# Fitting a nanobody to Regulator of G-protein signaling 3

This site on Regulator of G-protein signaling 3 mixes acidic and basic side chains with exposed backbone and hydrophobic patches. A binder must cover it while replacing the hydrogen bonds that its polar groups make with water. All structures and binding outcomes here are computed, and none is measured in an assay.

Target sequence: MKNRLTFLRKRNESPGSNPSCKLDKAMKSVKPTPEEALRWGESLDKLLVHKYGLAAFRAFLRTEFSEENLEFWLACEDYKKIKSQSKMASKAKKIFSEYIAIQSCKEVNLDSYTREHTKENLQNITCSCFDLAQKRIYGLMEKDSYPRFLRSELYVDLVNQKKPNSMSASSS

Starting nanobody: QVQLQESGGGLVQAGGSLRLSCVASGRSLGFFRVVWFRQAPGKERKFVAAIRGEQTSYAESVKGRFTISRDNAKNTVHLQMNSLKPEDTAVYYCHSTLAGSIGTYWGKGTQVTVSS

This is the structural model for those sequences.
Amino acid sequence: MKNRLTFLRKRNESPGSNPSCKLDKAMKSVKPTPEEALRWGESLDKLLVHKYGLAAFRAFLRTEFSEENLEFWLACEDYKKIKSQSKMASKAKKIFSEYIAIQSCKEVNLDSYTREHTKENLQNITCSCFDLAQKRIYGLMEKDSYPRFLRSELYVDLVNQKKPNSMSASSS
Amino acid sequence: QVQLQESGGGLVQAGGSLRLSCVASGRSLGFFRVVWFRQAPGKERKFVAAIRGEQTSYAESVKGRFTISRDNAKNTVHLQMNSLKPEDTAVYYCHSTLAGSIGTYWGKGTQVTVSS
């Protein structure tokens, strides 16, 4: 998780910048092939596990003011790796206050049941405290922003970039 | 049950102004994200502006000309469009995932036509 947050911060500079421009600056040396980009269309999972794909999706979500969904999902992935009970308890409270509490600055859109279920889990903190909320937010991205990302200029340009089929000598 | 309805579109000369409204019924908009998209004929829907709480974001092509705002008392989000250009001609849609719902919602759209 920490490496993914560091990676995302390198690509997500100040708000207001063109998302394609930010992505190019952050990932200039690691641009995907069209075939790699095409695979991201097979599932959200394939998009999220790819370094450039994750960066591209974050850039897209930022343009729709929905970056908090991905940030929450990634925070939950990192949370599940915590071994220390005291660090887990501390992190759980931070995630809840930042993403789940009503009117929090990065509040993600959860139904009342999921929000209350998650709040109750904080009484007996485990690695699974956010599993339901995380699944809900994943589903929201999968049904809404992910299909729009696949139709975005950002993604379409990556899939339609010309293949370097005869220019192996200039591939550097 | 849950519906979004756009209004306020029309025909306007370049340089003119329009104010679009997106009214939610069935559920509260609350402080959650509401997005305006627009779609020119034969093209995909493009992001225009978003509001979450009182925080706003704009496509570069509309910055300084468009202002998105929220009126929670009326369960409504507005898009004030100033200095309109022919390239702003499109069907404008509002989109939200609405408070307390996992579903996604689109309005039927309102036509904006900017003549030169």
């Amino acid at each position: 998780m920490k490496n993914r947050l560091t990676f995302l911060r390198k690509r997500n500079e100040s708000p207001g910048s063109n998302p394609s421009c930010k992505l190019d600056k952050a990932m200039k040396s690691v641009k995907p092939t069209p075939e790699e980009a095409l695979r991201w269309g097979e599932s959200l999972d394939k998009l999220l596990v790819h370094k450039y794909g994750l960066a591209a999706f974050r850039a897209f979500l930022r343009t729709e003011f929905s970056e908090e969904n991905l940030e929450f999902w990634l925070a939950c992935e990192d949370y599940k790796k915590i071994k220390s009970q005291s660090k887990m308890a501390s992190k759980a409270k931070k995630i809840f206050s930042e993403y789940i509490a009503i009117q929090s600055c990065k509040e993600v859109n959860l139904d009342s049941y999921t929000r209350e279920h998650t709040k109750e889990n904080l009484q007996n903190i485990t690695c699974s405290c956010f599993d339901l909320a995380q699944k809900r937010i994943y589903g929201l991205m999968e049904k809404d922003s992910y299909p729009r990302f696949l139709r975005s200029e950002l993604y379409v340009d990556l899939v339609n970039q010309k293949k370097p089929n005869s220019m192996s000598a200039s591939s550097s | 049950q849950v519906q979004l309805q756009e209004s306020g579109g029309g025909l306007v000369q370049a340089g003119g102004s329009l104010r679009l409204s997106c009214v939610a019924s069935g559920r509260s908009l609350g402080f959650f994200r509401v997005v305006w998209f627009r779609q020119a004929p034969g093209k995909e829907r493009k992001f225009v502006a978003a509001i979450r709480g009182e925080q706003t974001s704009y496509a570069e092509s509309v910055k300084g000309r468009f202002t998105i705002s929220r009126d929670n008392a009326k369960n409504t989000v507005h898009l004030q469009m100033n200095s309109l250009k022919p390239e702003d001609t499109a069907v404008y849609y509002c989109h939200s995932t609405l408070a307390g719902s996992i579903g996604t919602y689109w309005g039927k759209g309102t036509q904006v036509t900017v003549s030169s």

Numbering runs sequentially along each chain, without an antibody scheme. Substitutions are always in the binder, and each design is compared with the incumbent, the best so far.

## The CDR3 loop

Q: True or false: p.Thr97Leu/p.Ser101Glu weakens predicted binding.

A: False, it strengthens it, and this design becomes the incumbent. Leu97 packs against target Asn109 and Leu140, giving up threonine's hydrogen bond to Asn109. Position 101 loses its backbone bond to Asn109 and only grazes target Asp111. Leucine plausibly suits its hydrophobic neighbour, but this pair cannot apportion credit.

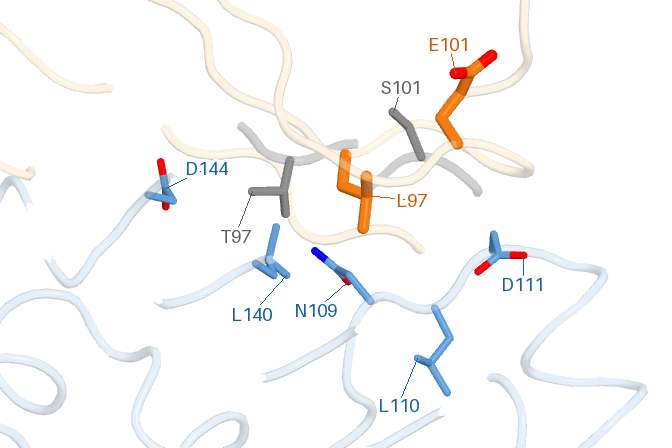
The p.Thr97Leu/p.Ser101Glu substitutions near target Asn109, Asp111 and Leu140, with old side chains gray, new ones orange and target residues blue. The close-ups each come from a single predicted structure, whose polar contacts are dashed; some don't hold up in repeat predictions, and the text doesn't count them.

Q: What happens to predicted binding with p.Gly103Pro?

A: It deteriorates. Glycine brushes target Leu140, whereas proline makes no lasting contact and the binder shifts. Proline's ring may restrict a backbone that needs freedom.

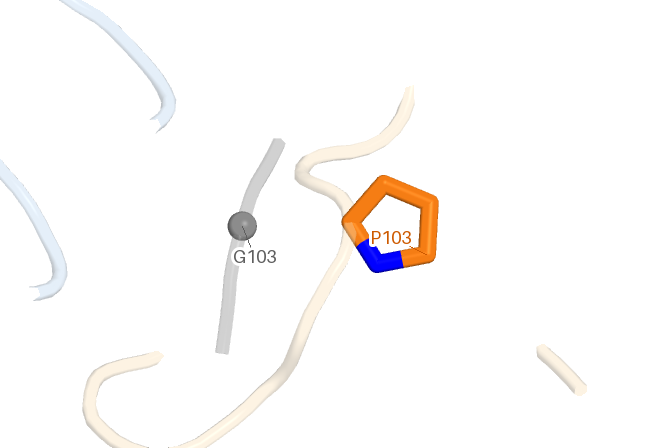
The p.Gly103Pro substitution, old binder overlaid on the new pose, with no target residue close enough to draw.

Q: How does p.Leu97Arg/p.Ala99Arg affect the modelled bound state?

A: It is greatly destabilised. Arg97 gains a salt bridge to target Glu107 and a bond to Val108's backbone, but leaves Leu140 and approaches the positive Arg115. Position 99 goes from no steady contact to glancing ones, and the pose moves. Repulsion and lost packing may outweigh the gains.

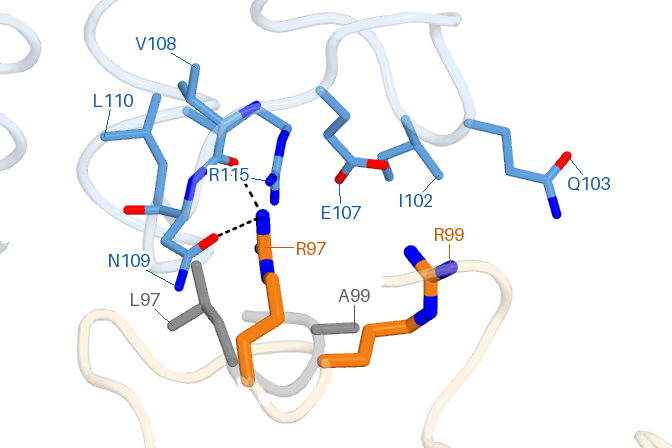
The p.Leu97Arg/p.Ala99Arg substitutions near target Glu107, Val108 and Arg115, old binder overlaid on the new pose.

## Around target Asn109 and Glu107

Q: Would adopting p.Phe32Asp improve predicted binding?

A: Yes, and it becomes the incumbent. CDR1's Phe32 rests on target Asn109, while aspartate has no steady partner. Elsewhere, binder Gln55 gains a bond to target Cys105's backbone, and binder Leu97 packs against target Asp144. Removing the ring may let the binder settle better, though no direct contact explains the gain.

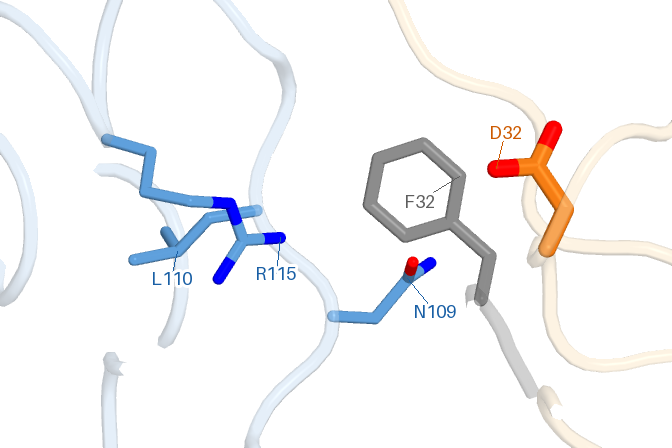
The p.Phe32Asp substitution near target Asn109, Leu110 and Arg115.

Q: Which is predicted to bind more tightly, p.Gly100Arg or the incumbent?

A: The incumbent. CDR3's glycine skims target Asp111, while arginine reaches target Ile102 and pairs with Glu107. The pose shifts, however, and binder Phe47 and Gln55 lose their contacts with target Phe65 and Cys105, respectively. The new salt bridge apparently cannot compensate.

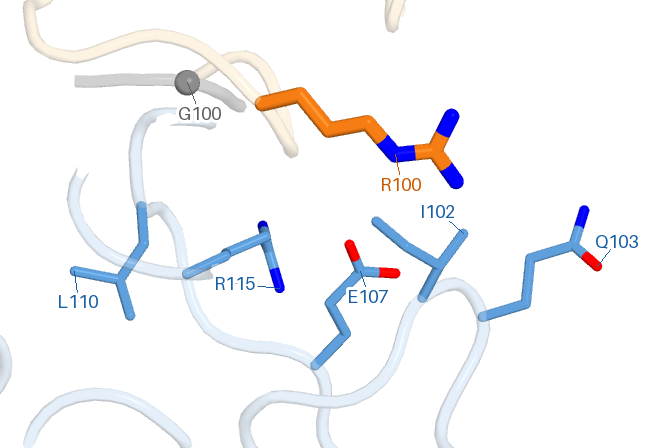
The p.Gly100Arg substitution near target Ile102 and Glu107, old binder overlaid on the new pose.

## CDR2 and its surroundings

Q: True or false: p.Gln55Arg/p.Leu98Phe weakens predicted binding.

A: True. Gln55 hydrogen-bonds to the backbone of target Ser104 and Cys105. In a shifted pose, arginine instead lies against target Phe65 and pairs with Glu67 and Glu68. Neither residue at 98 makes steady contact. The lost backbone bonds are a plausible cost, though Phe98 could contribute.

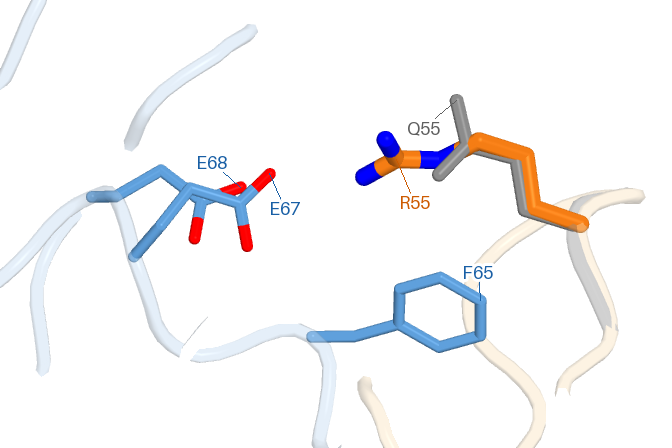
The p.Gln55Arg substitution near target Phe65, Glu67 and Glu68, old binder overlaid on the new pose.

Q: What happens to predicted binding with p.Arg52Leu?

A: It deteriorates sharply, leaving no reliable pose. Arg52 forms a salt bridge with target Glu68 and a hydrogen bond to Glu107's backbone. Leucine's hydrocarbon side chain can supply neither, which probably explains the loss.

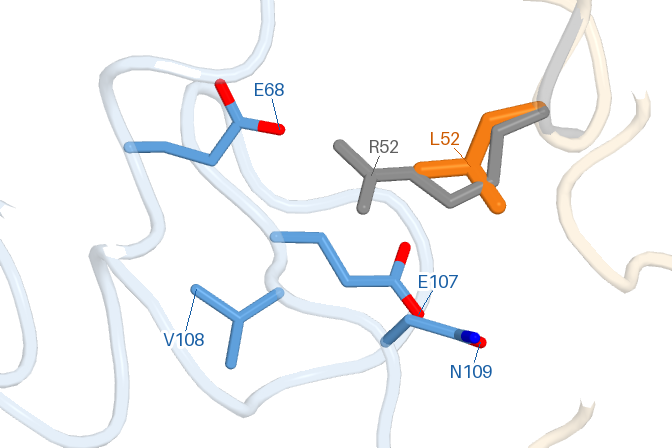
The p.Arg52Leu substitution near target Glu68 and Glu107, overlaid on the earlier pose.

Q: How does p.Arg52Lys/p.Tyr58Trp affect the modelled bound state?

A: It is greatly destabilised. Lysine keeps the bridge to target Glu68 and packs on Phe65, but loses the Glu107 backbone bond. Position 58 trades a faint touch on target Phe65 for packing against Pro15, and the binder shifts. Charge alone may not replace arginine's branched hydrogen-bonding group, although tryptophan clouds that inference.

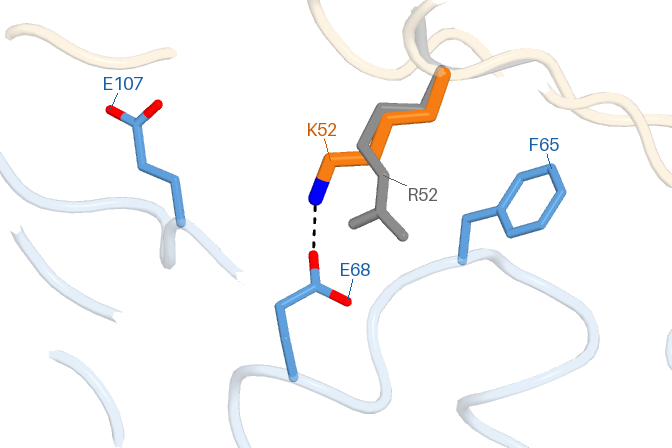
The p.Arg52Lys substitution near target Phe65, Glu68 and Glu107, old binder overlaid on the new pose.

## CDR3 and neighbouring CDR1

Q: Would adopting p.Glu101Ser improve predicted binding?

A: No, it is a setback. Glutamate has no steady target contact, while the restored serine grazes target Asn109, Leu110 and Asp111 in a shifted pose. This supports keeping Glu101, perhaps for an indirect effect on the loop.

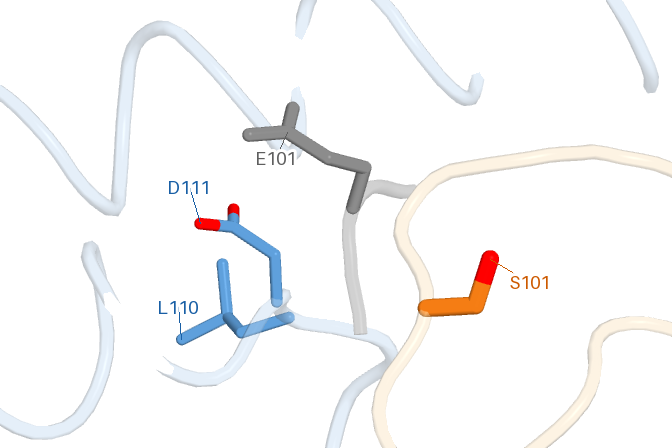
The p.Glu101Ser substitution near target Leu110 and Asp111, old binder overlaid on the new pose.

Q: Which is predicted to bind more tightly, p.Asp32Phe/p.Leu97Thr or the incumbent?

A: The incumbent. Phe32 regains packing on target Asn109, and Thr97 adds a hydrogen bond to it but loses leucine's contact with Leu140. Restoring Phe32 may account for the decline, so leucine's own value remains unresolved.

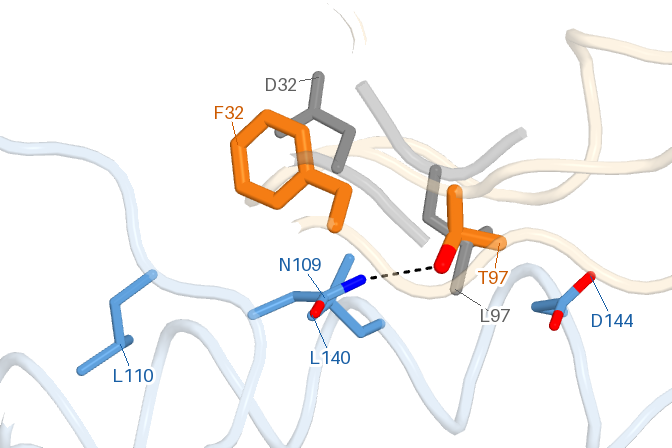
The p.Asp32Phe/p.Leu97Thr substitutions near target Asn109, Leu140 and Asp144.

Q: True or false: p.Gly100Arg/p.Ile102Leu weakens predicted binding.

A: True. Arg100 again reaches target Glu107 and Ile102. The binder's own residue 102 moves from target Gly139 to Asp111 and Arg136, and the shifted pose costs framework contacts with target Glu64 and Phe65. Leucine does not rescue the arginine design.

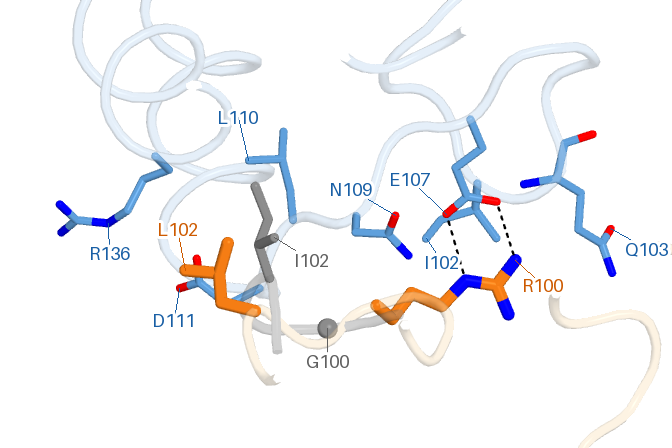
The p.Gly100Arg/p.Ile102Leu substitutions near target Glu107, Asp111 and Arg136, old binder overlaid on the new pose.

Q: What happens to predicted binding with p.Ala99His?

A: It deteriorates sharply. Alanine lightly touches target Asp111, and histidine only brushes Glu107. The binder moves, and its Arg33 loses a bond to target Phe65's backbone. Together with the Arg99 design, this suggests that bulk here disturbs the fit.

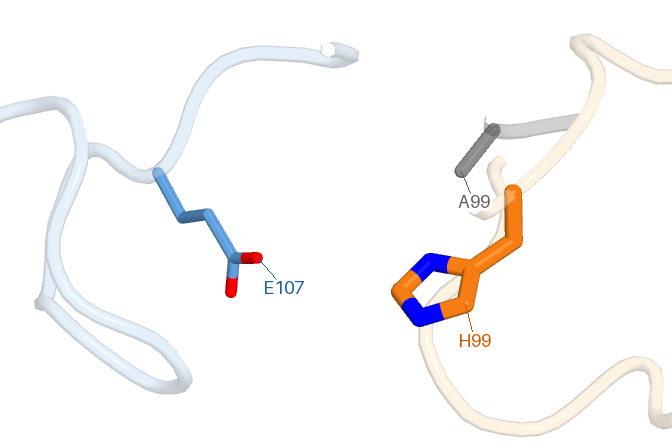
The p.Ala99His substitution near target Glu107, old binder overlaid on the new pose.

## Facing target Glu64, Glu68 and Asp144

Q: How does p.Phe31Leu/p.Arg52Ala affect the modelled bound state?

A: It is greatly destabilised, with no dependable pose. Phe31 only grazes target Gln103, so the likelier cause is alanine's inability to replace Arg52's bonds to target Glu68 and Glu107.

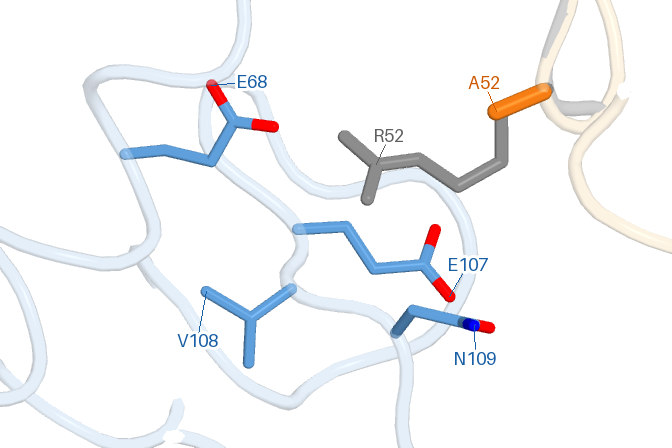
The p.Arg52Ala substitution near target Glu68 and Glu107, overlaid on the earlier pose.

Q: Would adopting p.Arg33Trp improve predicted binding?

A: No, it is a large setback, and placement becomes uncertain. Arg33 donates hydrogen bonds to the backbone of target Glu64 and Phe65. A rigid indole with a single donor probably cannot reproduce them.

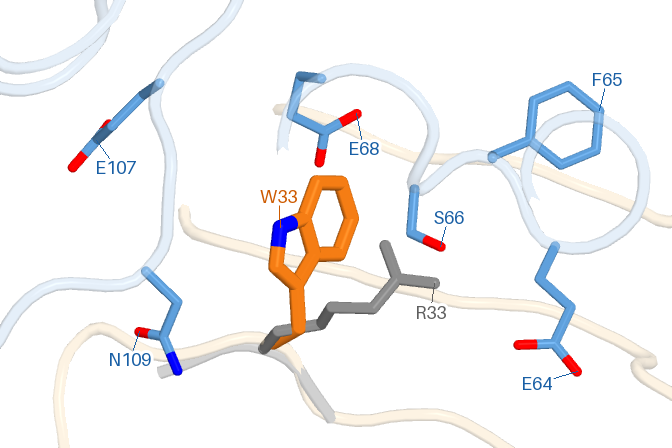
The p.Arg33Trp substitution near target Glu64 and Phe65, overlaid on the earlier pose.

Q: Which is predicted to bind more tightly, p.Arg52Tyr/p.Tyr58Glu or the incumbent?

A: The incumbent, by far, and the variant has no credible pose. Neutral tyrosine cannot keep Arg52's salt bridge to target Glu68. Tyr58 makes only slight contact with target Phe65, so position 52 is again the likelier cause.

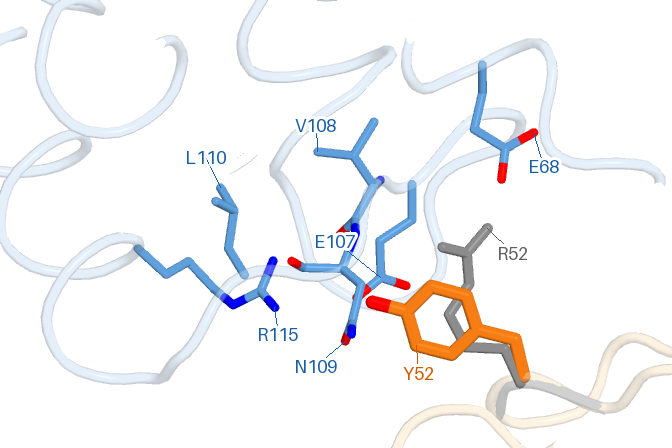
The p.Arg52Tyr substitution near target Glu68 and Glu107, overlaid on the earlier pose.

Q: True or false: p.His95Trp weakens predicted binding.

A: True, severely, and no convincing pose emerges. His95 both packs against and hydrogen-bonds to target Asp144. Tryptophan's larger ring may crowd this spot or misplace its donor.

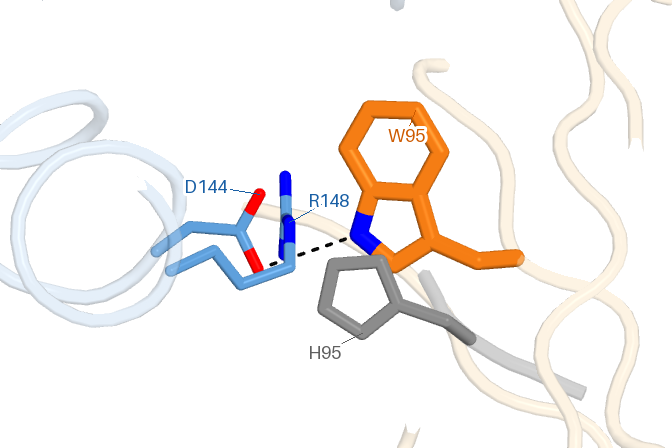
The p.His95Trp substitution near target Asp144 and Arg148.

## What the target wants

The best design carries p.Phe32Asp/p.Thr97Leu/p.Ser101Glu. It has a confidently modelled interface and is predicted to bind far better than the starting nanobody.

Final sequence: QVQLQESGGGLVQAGGSLRLSCVASGRSLGFDRVVWFRQAPGKERKFVAAIRGEQTSYAESVKGRFTISRDNAKNTVHLQMNSLKPEDTAVYYCHSLLAGEIGTYWGKGTQVTVSS

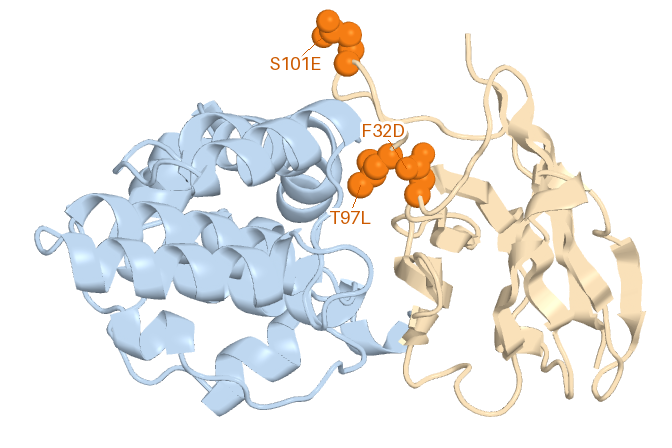
The final complex, target pale blue and binder pale orange, with side chains that differ from the start as orange spheres.

The predictions favour precisely placed polar groups: binder Arg52 for target Glu68 and the Glu107 backbone, Arg33 for the Glu64 and Phe65 backbone, and His95 for Asp144. Binder Gln55, bonding to the Ser104 and Cys105 backbone, also looks useful.

Packing comes from binder Leu97 on target Leu140 and from framework Phe37 and Phe47 around target Glu64, though none is tested alone. Binder Asp32 and Glu101 are favoured despite lacking steady target contacts.

The predictions argue against bulk at binder positions 99 and 100, proline at 103, tryptophan at 33 or 95, and replacing Arg52. Extra salt bridges do not pay in any design here that adds an arginine and shifts the pose.